Target, the bacterial CRISPR-associated endonuclease Cas1 (possibly a single domain): MIKRIVEVSQAGTFLSVKLGQLVVRRDGQAVGQVPCEDIGVLLVDHTGVTYTHSVLTTLLEHGAAVVICNGQHHPAGMLMPMEGNSVQT

Starting design, a 91-residue minibinder: DILLIVEIALLILNLLAQIIMQIIFQIFQAIFKNIDEAAPGPPEGGGPDGKEKLKRKLRRMLAEMIMMIMEIQKEAEEELEKEKKKIKEQQ

Backbone model:
């Protein structure tokens, strides 16, 4: 039951979700995939990183957190999943 | 009312985990600010990029602590859900 930390720290990186996989693209080319279910924390530490809304929702639905860093590479905020506490909306 | 007590415990557990993570997050934010406000010379033993190497290690450490706290919270919630299930089966 070991989850991964996925760190994204390079400008021009684009994140999306396809078939339950976090797809990492750099300069339009896919450079890697990680199953969203294997991710415990997504760490984004470059302001030039972009991602779709579905990255956030899919990760949160799988119980992952997202840590967002500012332009000085300081952690600035965090998105936390709500569903792991049997909350139903 | 035993079911109500378990539901309150689940709520408290979730709130406690969030408070702990917030405290840790704020501590790390303060550490990062201190690193950037330190003298502009290279960090000792690290050369010109020593500050960035330190910050990278700290970002990873923060992520690891968050993940650990979430796992501990998940395990505790699962135990409370098991107790709730047992109580409902007795009714």
């Amino acid at each position: 039951m070991i989850k991964r930390i996925v760190e994204v720290s390079q400008a021009g990186t684009f994140l999306s979700v396809k078939l339950g996989q976090l797809v990492v693209r750099r300069d339009g080319q896919a450079v890697g995939q990680v199953p969203c279910e294997d991710i415990g924390v997504l760490l984004v530490d470059h302001t030039g990183v972009t991602y779709t809304h579905s990255v956030l929702t899919t990760l949160l639905e799988h119980g992952a957190a997202v840590v967002i860093c500012n332009g000085q590479h300081h952690p600035a905020g965090m998105l936390m999943p709500m569903e792991g506490n049997s909350v139903q909306t | 009312d035993i079911l109500l007590i378990v539901e309150i415990a689940l709520l408290i557990l979730n709130l406690l985990a969030q408070i702990i993570m917030q405290i840790i997050f704020q501590i790390f934010q303060a550490i990062f600010k201190n690193i950037d406000e330190a003298a502009p010379g290279p960090p000792e033993g690290g050369g010109p990029d020593g500050k960035e190497k330190l910050k990278r290690k700290l970002r990873r450490m923060l992520a690891e602590m968050i993940m650990m706290i979430m796992e501990i919270q998940k395990e505790a919630e699962e135990e409370l859900e098991k107790e709730k299930k047992k109580i409902k089966e007795q009714q």

The site combines target strands, carrying Ile5, Glu7, Val41 and Met78, with loops that include Asp45, Gln72 to Pro75, and Met80. Two binder helices lie against it. All structures and binding effects here are computed, not measured. Each step swaps binder residues in the incumbent, the best design so far.

## Step 1

Q: What do K33N in helix 1 and K55T and E81L in helix 2 do?

A: Predicted affinity is lower. The binder's Lys55 hydrogen-bonds to the backbone of target Gln72, and the shorter threonine does not. Leu81 gives up a faint touch on target Ser86, while position 33 stays peripheral.

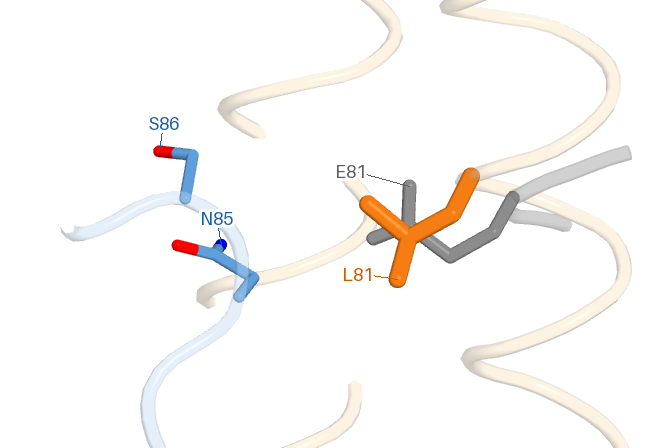
E81L near target Asn85 and Ser86, with the old side chain gray, the new one orange and target residues blue. The close-ups each come from a single predicted structure, whose polar contacts are dashed; the text goes by what most predictions agree on, which may be fewer bonds.

## Step 2

Q: How does the design fare with F25T, R56Y and E71K?

A: It is predicted to bind worse. In helix 1, Phe25 spreads across target Val67 and Pro75 to Met78, whereas threonine reaches only Met78. That lost coverage probably outweighs Tyr56's new contact with target Glu7.

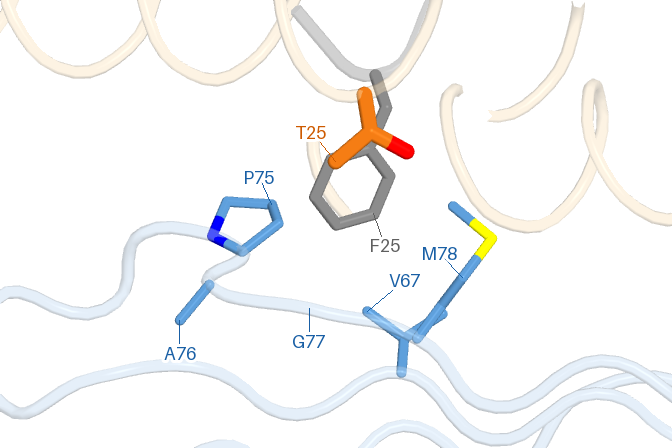
F25T with target Val67 and Pro75 to Met78.

## Step 3

Q: What follows from K55R and R56Q in helix 2?

A: The pair is predicted to be harmful. Arg55 keeps the positive charge but not the hydrogen bond to target Gln72, and Gln56 loses a slight contact with target Glu7. The binder's Arg59 gains a salt bridge to Glu7, apparently without compensating.

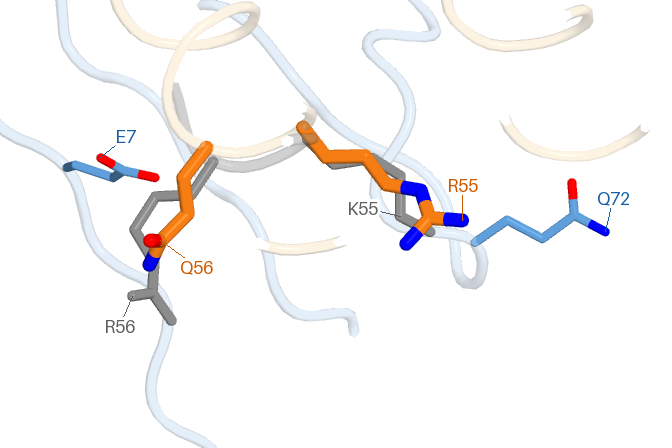
K55R and R56Q with target Glu7 and Gln72.

## Step 4

Q: What about N14Y, D36S and E71V?

A: Predicted affinity is about the same. In helix 1, Ser36 keeps aspartate's hydrogen bond to target His74 with less packing, and positions 14 and 71 remain marginal. The binder's Lys55 loses its bond to target Gln72, so that bond may be dispensable.

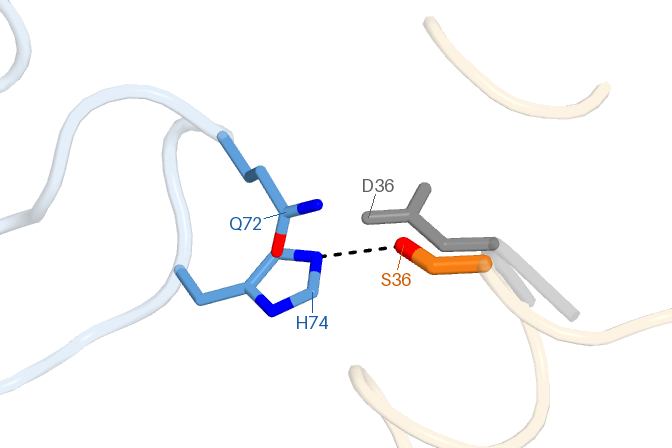
D36S with target Gln72 and His74.

## Step 5

Q: How do E52P, R60K and I66A affect helix 2?

A: They give a predicted loss. Ile66 rests against the hydrophobic target residues Val41 and Met78, which alanine hardly reaches. Lys60 has less contact with target Ile5 than arginine had, and proline can strain a helix, so any of these swaps could contribute.

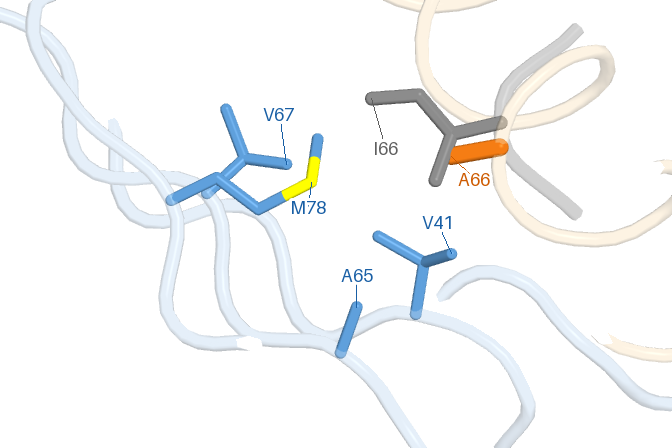
I66A with target Val41, Ala65, Val67 and Met78.

## Step 6

Q: What happens with F32V and K55E?

A: This variant is expected to be a weaker binder. The Phe32 ring in helix 1 covers target His74 and Pro75, but valine keeps only His74. Glu55 cannot donate lysine's hydrogen bond to target Gln72.

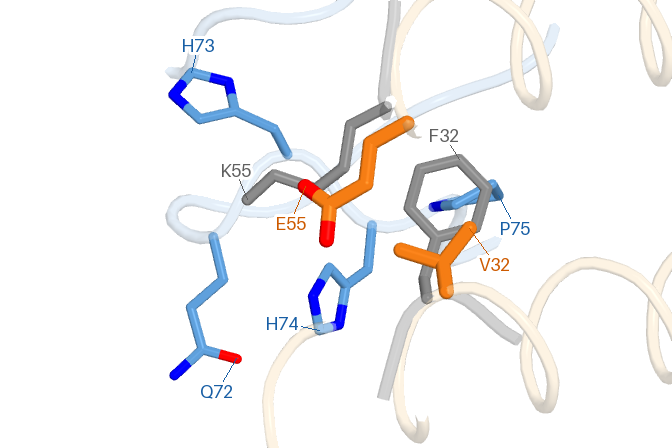
F32V and K55E with target Gln72 to Pro75.

## Step 7

Q: What comes of M21Y, R59E and E71L?

A: The design is predicted to bind worse. In helix 2, Arg59 forms a salt bridge with target Asp45 and a hydrogen bond to the target's His73 backbone. Glutamate loses both and brings negative charge beside Asp45 and Glu7, making repulsion a likely cause. Tyr21 retains methionine's contact with target Met80.

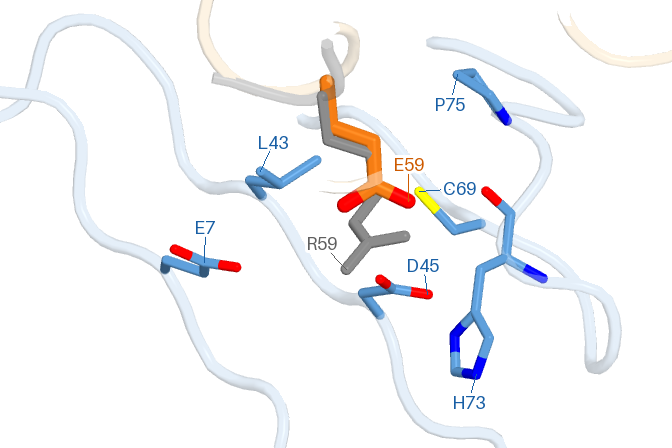
R59E with target Glu7, Leu43, Asp45, Cys69, His73 and Pro75.

## Step 8

Q: How do F32H and K74R compare with the incumbent?

A: Predicted affinity is higher, and both swaps carry forward. His32 remains a flat ring against target His74 and Pro75, while Arg74 in helix 2 makes no lasting contact. The benefit may be indirect: binder Gln29 and Arg59 now lean on Pro75, and binder Arg56 pairs with target Glu7.

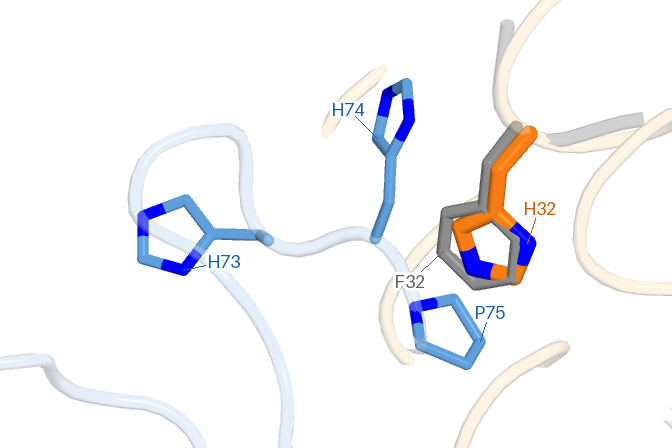
F32H with target His73, His74 and Pro75.

## Step 9

Q: What is the effect of N14E, Q22I and M70L?

A: They bring a predicted gain and join the incumbent. In helix 1, Ile22 reaches target Met80, which glutamine did not engage. In helix 2, Leu70 keeps target Ala65 and adds Pro81. This extra hydrophobic contact plausibly outweighs the loss of Asn14's hydrogen bond to the target's Glu83 backbone.

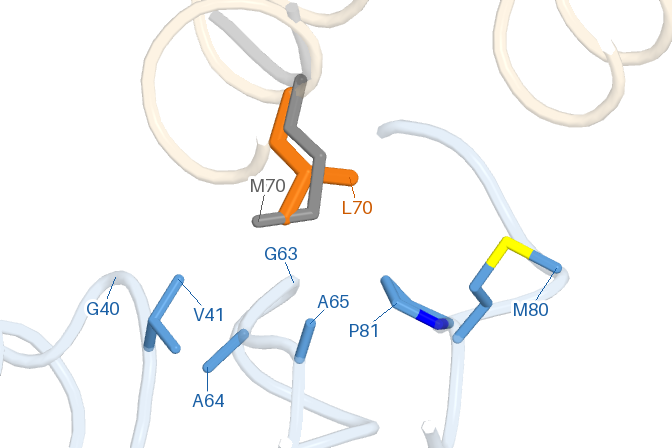
M70L with target Gly40, Val41, Gly63 to Ala65, Met80 and Pro81.

## Step 10

Q: Where do F25L, Q29V and E64V leave the design?

A: Its predicted affinity is lower. Leu25 holds target Gly77 and Met78 but lets go of Val67, Pro75 and Ala76. Val29 still touches Pro75, yet its side chain cannot hydrogen-bond to that backbone as glutamine's does. Position 64 stays against target Ile5, so the helix 1 swaps are the likelier causes.

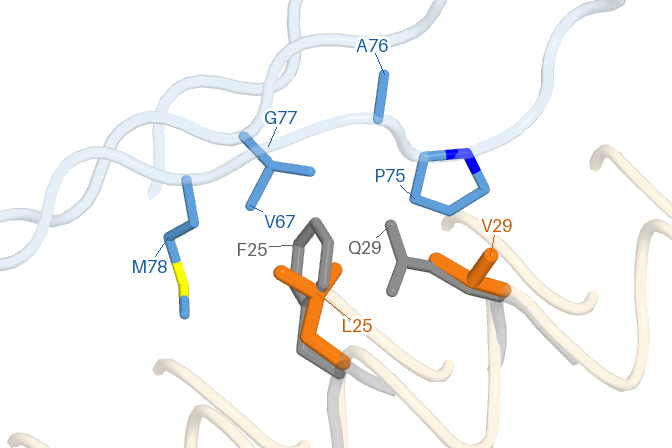
F25L and Q29V with target Val67 and Pro75 to Met78.

## Step 11

Q: What do Q18I, Q29H and R74F do?

A: The result is a large predicted loss. Ile18 drops target Met82, and His29 keeps the hydrogen bond to target Pro75 but not the packing. Phe74 gains contacts around target Gly63 and Pro81, while binder Leu70 leaves target Ala65 and binder Arg59 leaves Pro75. The new ring may shift helix 2, though the contacts do not clearly explain so large a loss.

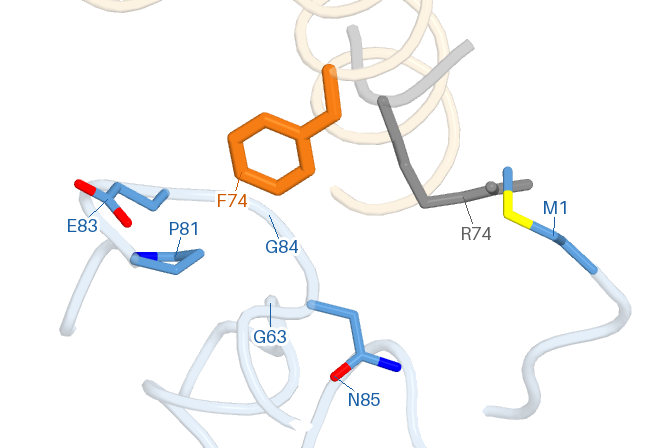
R74F with target Met1, Gly63, Pro81 and Glu83 to Asn85.

## Step 12

Q: What about H32N, R59K, E77R and E78D?

A: This design is predicted to bind far worse. Lys59 forms salt bridges with target Glu7 and Asp45 but loses arginine's hold on His73 and Pro75. Asn32 only grazes Pro75 and leaves target His74. Positions 77 and 78 make no lasting contact, so a looser grip on this target loop is the likely explanation.

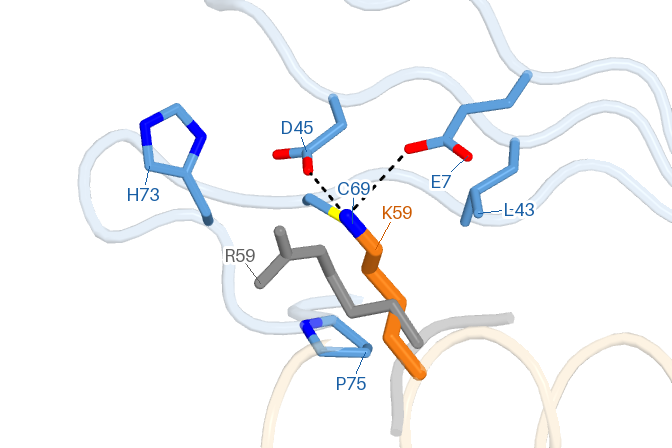
R59K with target Glu7, Leu43, Asp45, Cys69, His73 and Pro75.

## Step 13

Q: How do E14D, I22K, F25Y and E77S fare?

A: Predicted affinity is much lower. Tyr25 hydrogen-bonds to the target backbone from Pro75 to Gly77 but loses Val67, and binder Gln29 loses Pro75 altogether, perhaps displaced by the hydroxyl. Lys22 still meets target Met80, although it places a charge beside a nonpolar side chain.

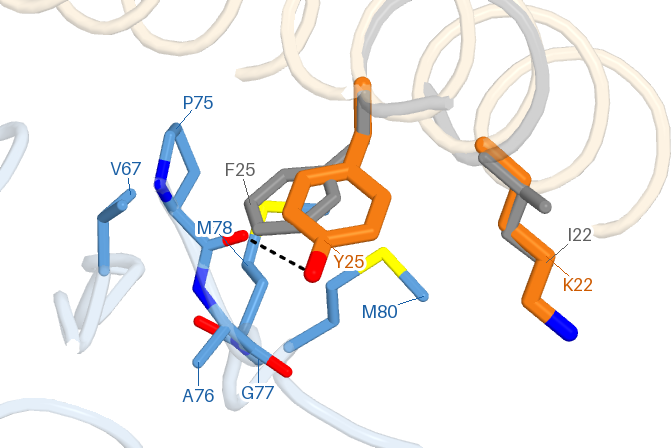
F25Y and I22K with target Val67, Pro75 to Met78, and Met80.

## Step 14

Q: What follows from K33A, E77W, E78H and E81D?

A: Together they are predicted to be harmful. In helix 2, Trp77 gains contact with target Asn85, while the other swapped positions remain peripheral. The binder's Arg74 comes close to the like-charged target Lys3, but the contacts offer no clear explanation.

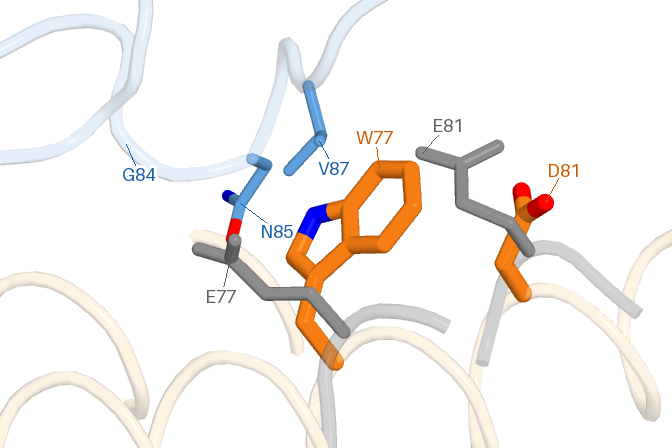
E77W and E81D with target Gly84, Asn85 and Val87.

## Step 15

Q: What happens with E64F, M67N, E78D and E81K in helix 2?

A: This design is expected to be a stronger binder and becomes the incumbent. Met67 lay broadly across target Lys3 to Ile5, Gly40 and Val41. Asparagine keeps Ile5 and Val41 and adds a hydrogen bond to the Lys3 backbone, a plausible but unisolated source of the gain. Phe64 only brushes Ile5, and positions 78 and 81 stay clear of the target. Binder Arg74 nears Lys3 here too, so that approach alone is unlikely to explain step 14.

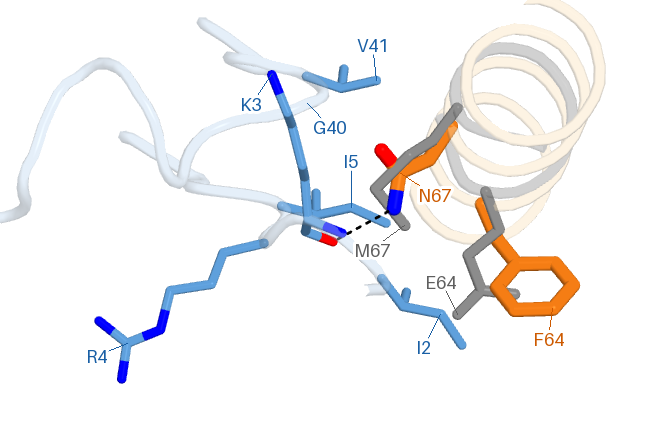
M67N and E64F with target Ile2 to Ile5, Gly40 and Val41.

## Step 16

Q: What do K33S, A63W, L70M and R74Q do?

A: The design is expected to be a far weaker binder, and its placement on the target is too uncertain to read contacts from. In the incumbent, Ala63 of helix 2 sits directly against target Ile5, so tryptophan may simply not fit, though the other swaps could share the blame.

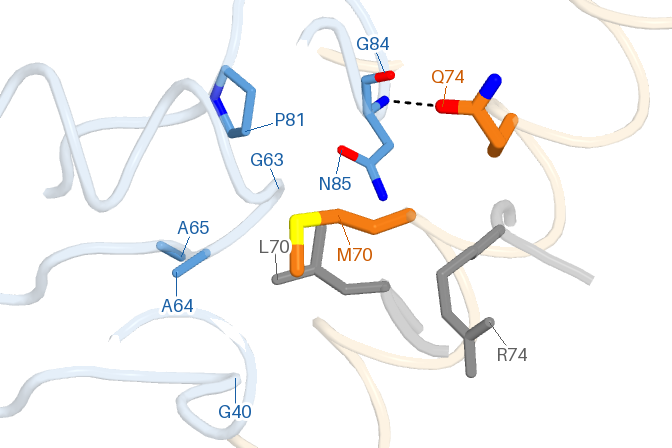
L70M and R74Q with target Gly40, Gly63 to Ala65, Pro81, Gly84 and Asn85.

## The resulting design

The best design overall comes from step 15: DILLIVEIALLILELLAQIIMIIIFQIFQAIHKNIDEAAPGPPEGGGPDGKEKLKRKLRRMLAFMINMILEIQREAEDELKKEKKKIKEQQ

It carries N14E, Q22I, F32H, E64F, M67N, M70L, K74R, E78D and E81K. It is predicted to bind far better than the start, with a confidently modelled interface.

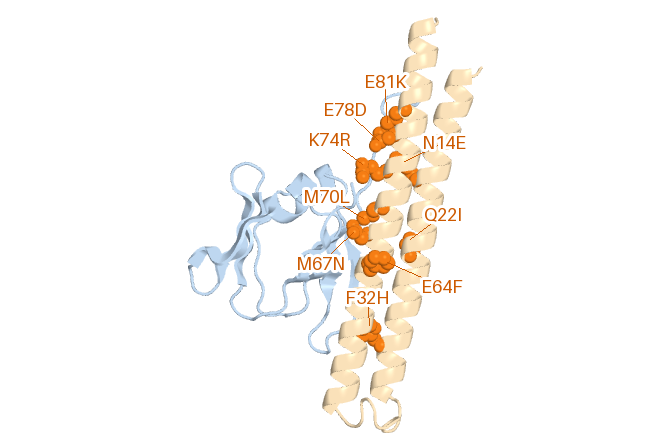
The final complex, with the target pale blue, the binder pale orange and side chains changed from the start as orange spheres.

## What this target wants

Because swaps came in groups, individual preferences are inferences. In binder helix 1, the predictions favor phenylalanine at 25 over target Pro75 to Met78, glutamine at 29 bonding to the Pro75 backbone, and a flat ring such as histidine at 32 against His74 and Pro75. They also favor nonpolar contact with target Met80 from positions 21 and 22, and a hydrogen-bonding side chain at 36 for target His74.

In helix 2, they favor arginine at 59, which combines a salt bridge to target Asp45 with a hold on the His73 loop. Small Ala63, hydrophobic Ile66 and Leu70, and backbone-bonding Asn67 suit the target surface from Lys3 and Ile5 across Val41 to Ala65. Lysine is the safest choice at 55, although its hydrogen bond may not be essential.

The predictions argue against shrinking positions 25, 32 or 66, adding a hydroxyl at 25, placing negative charge at 59, or putting large aromatic side chains at 63 or 74.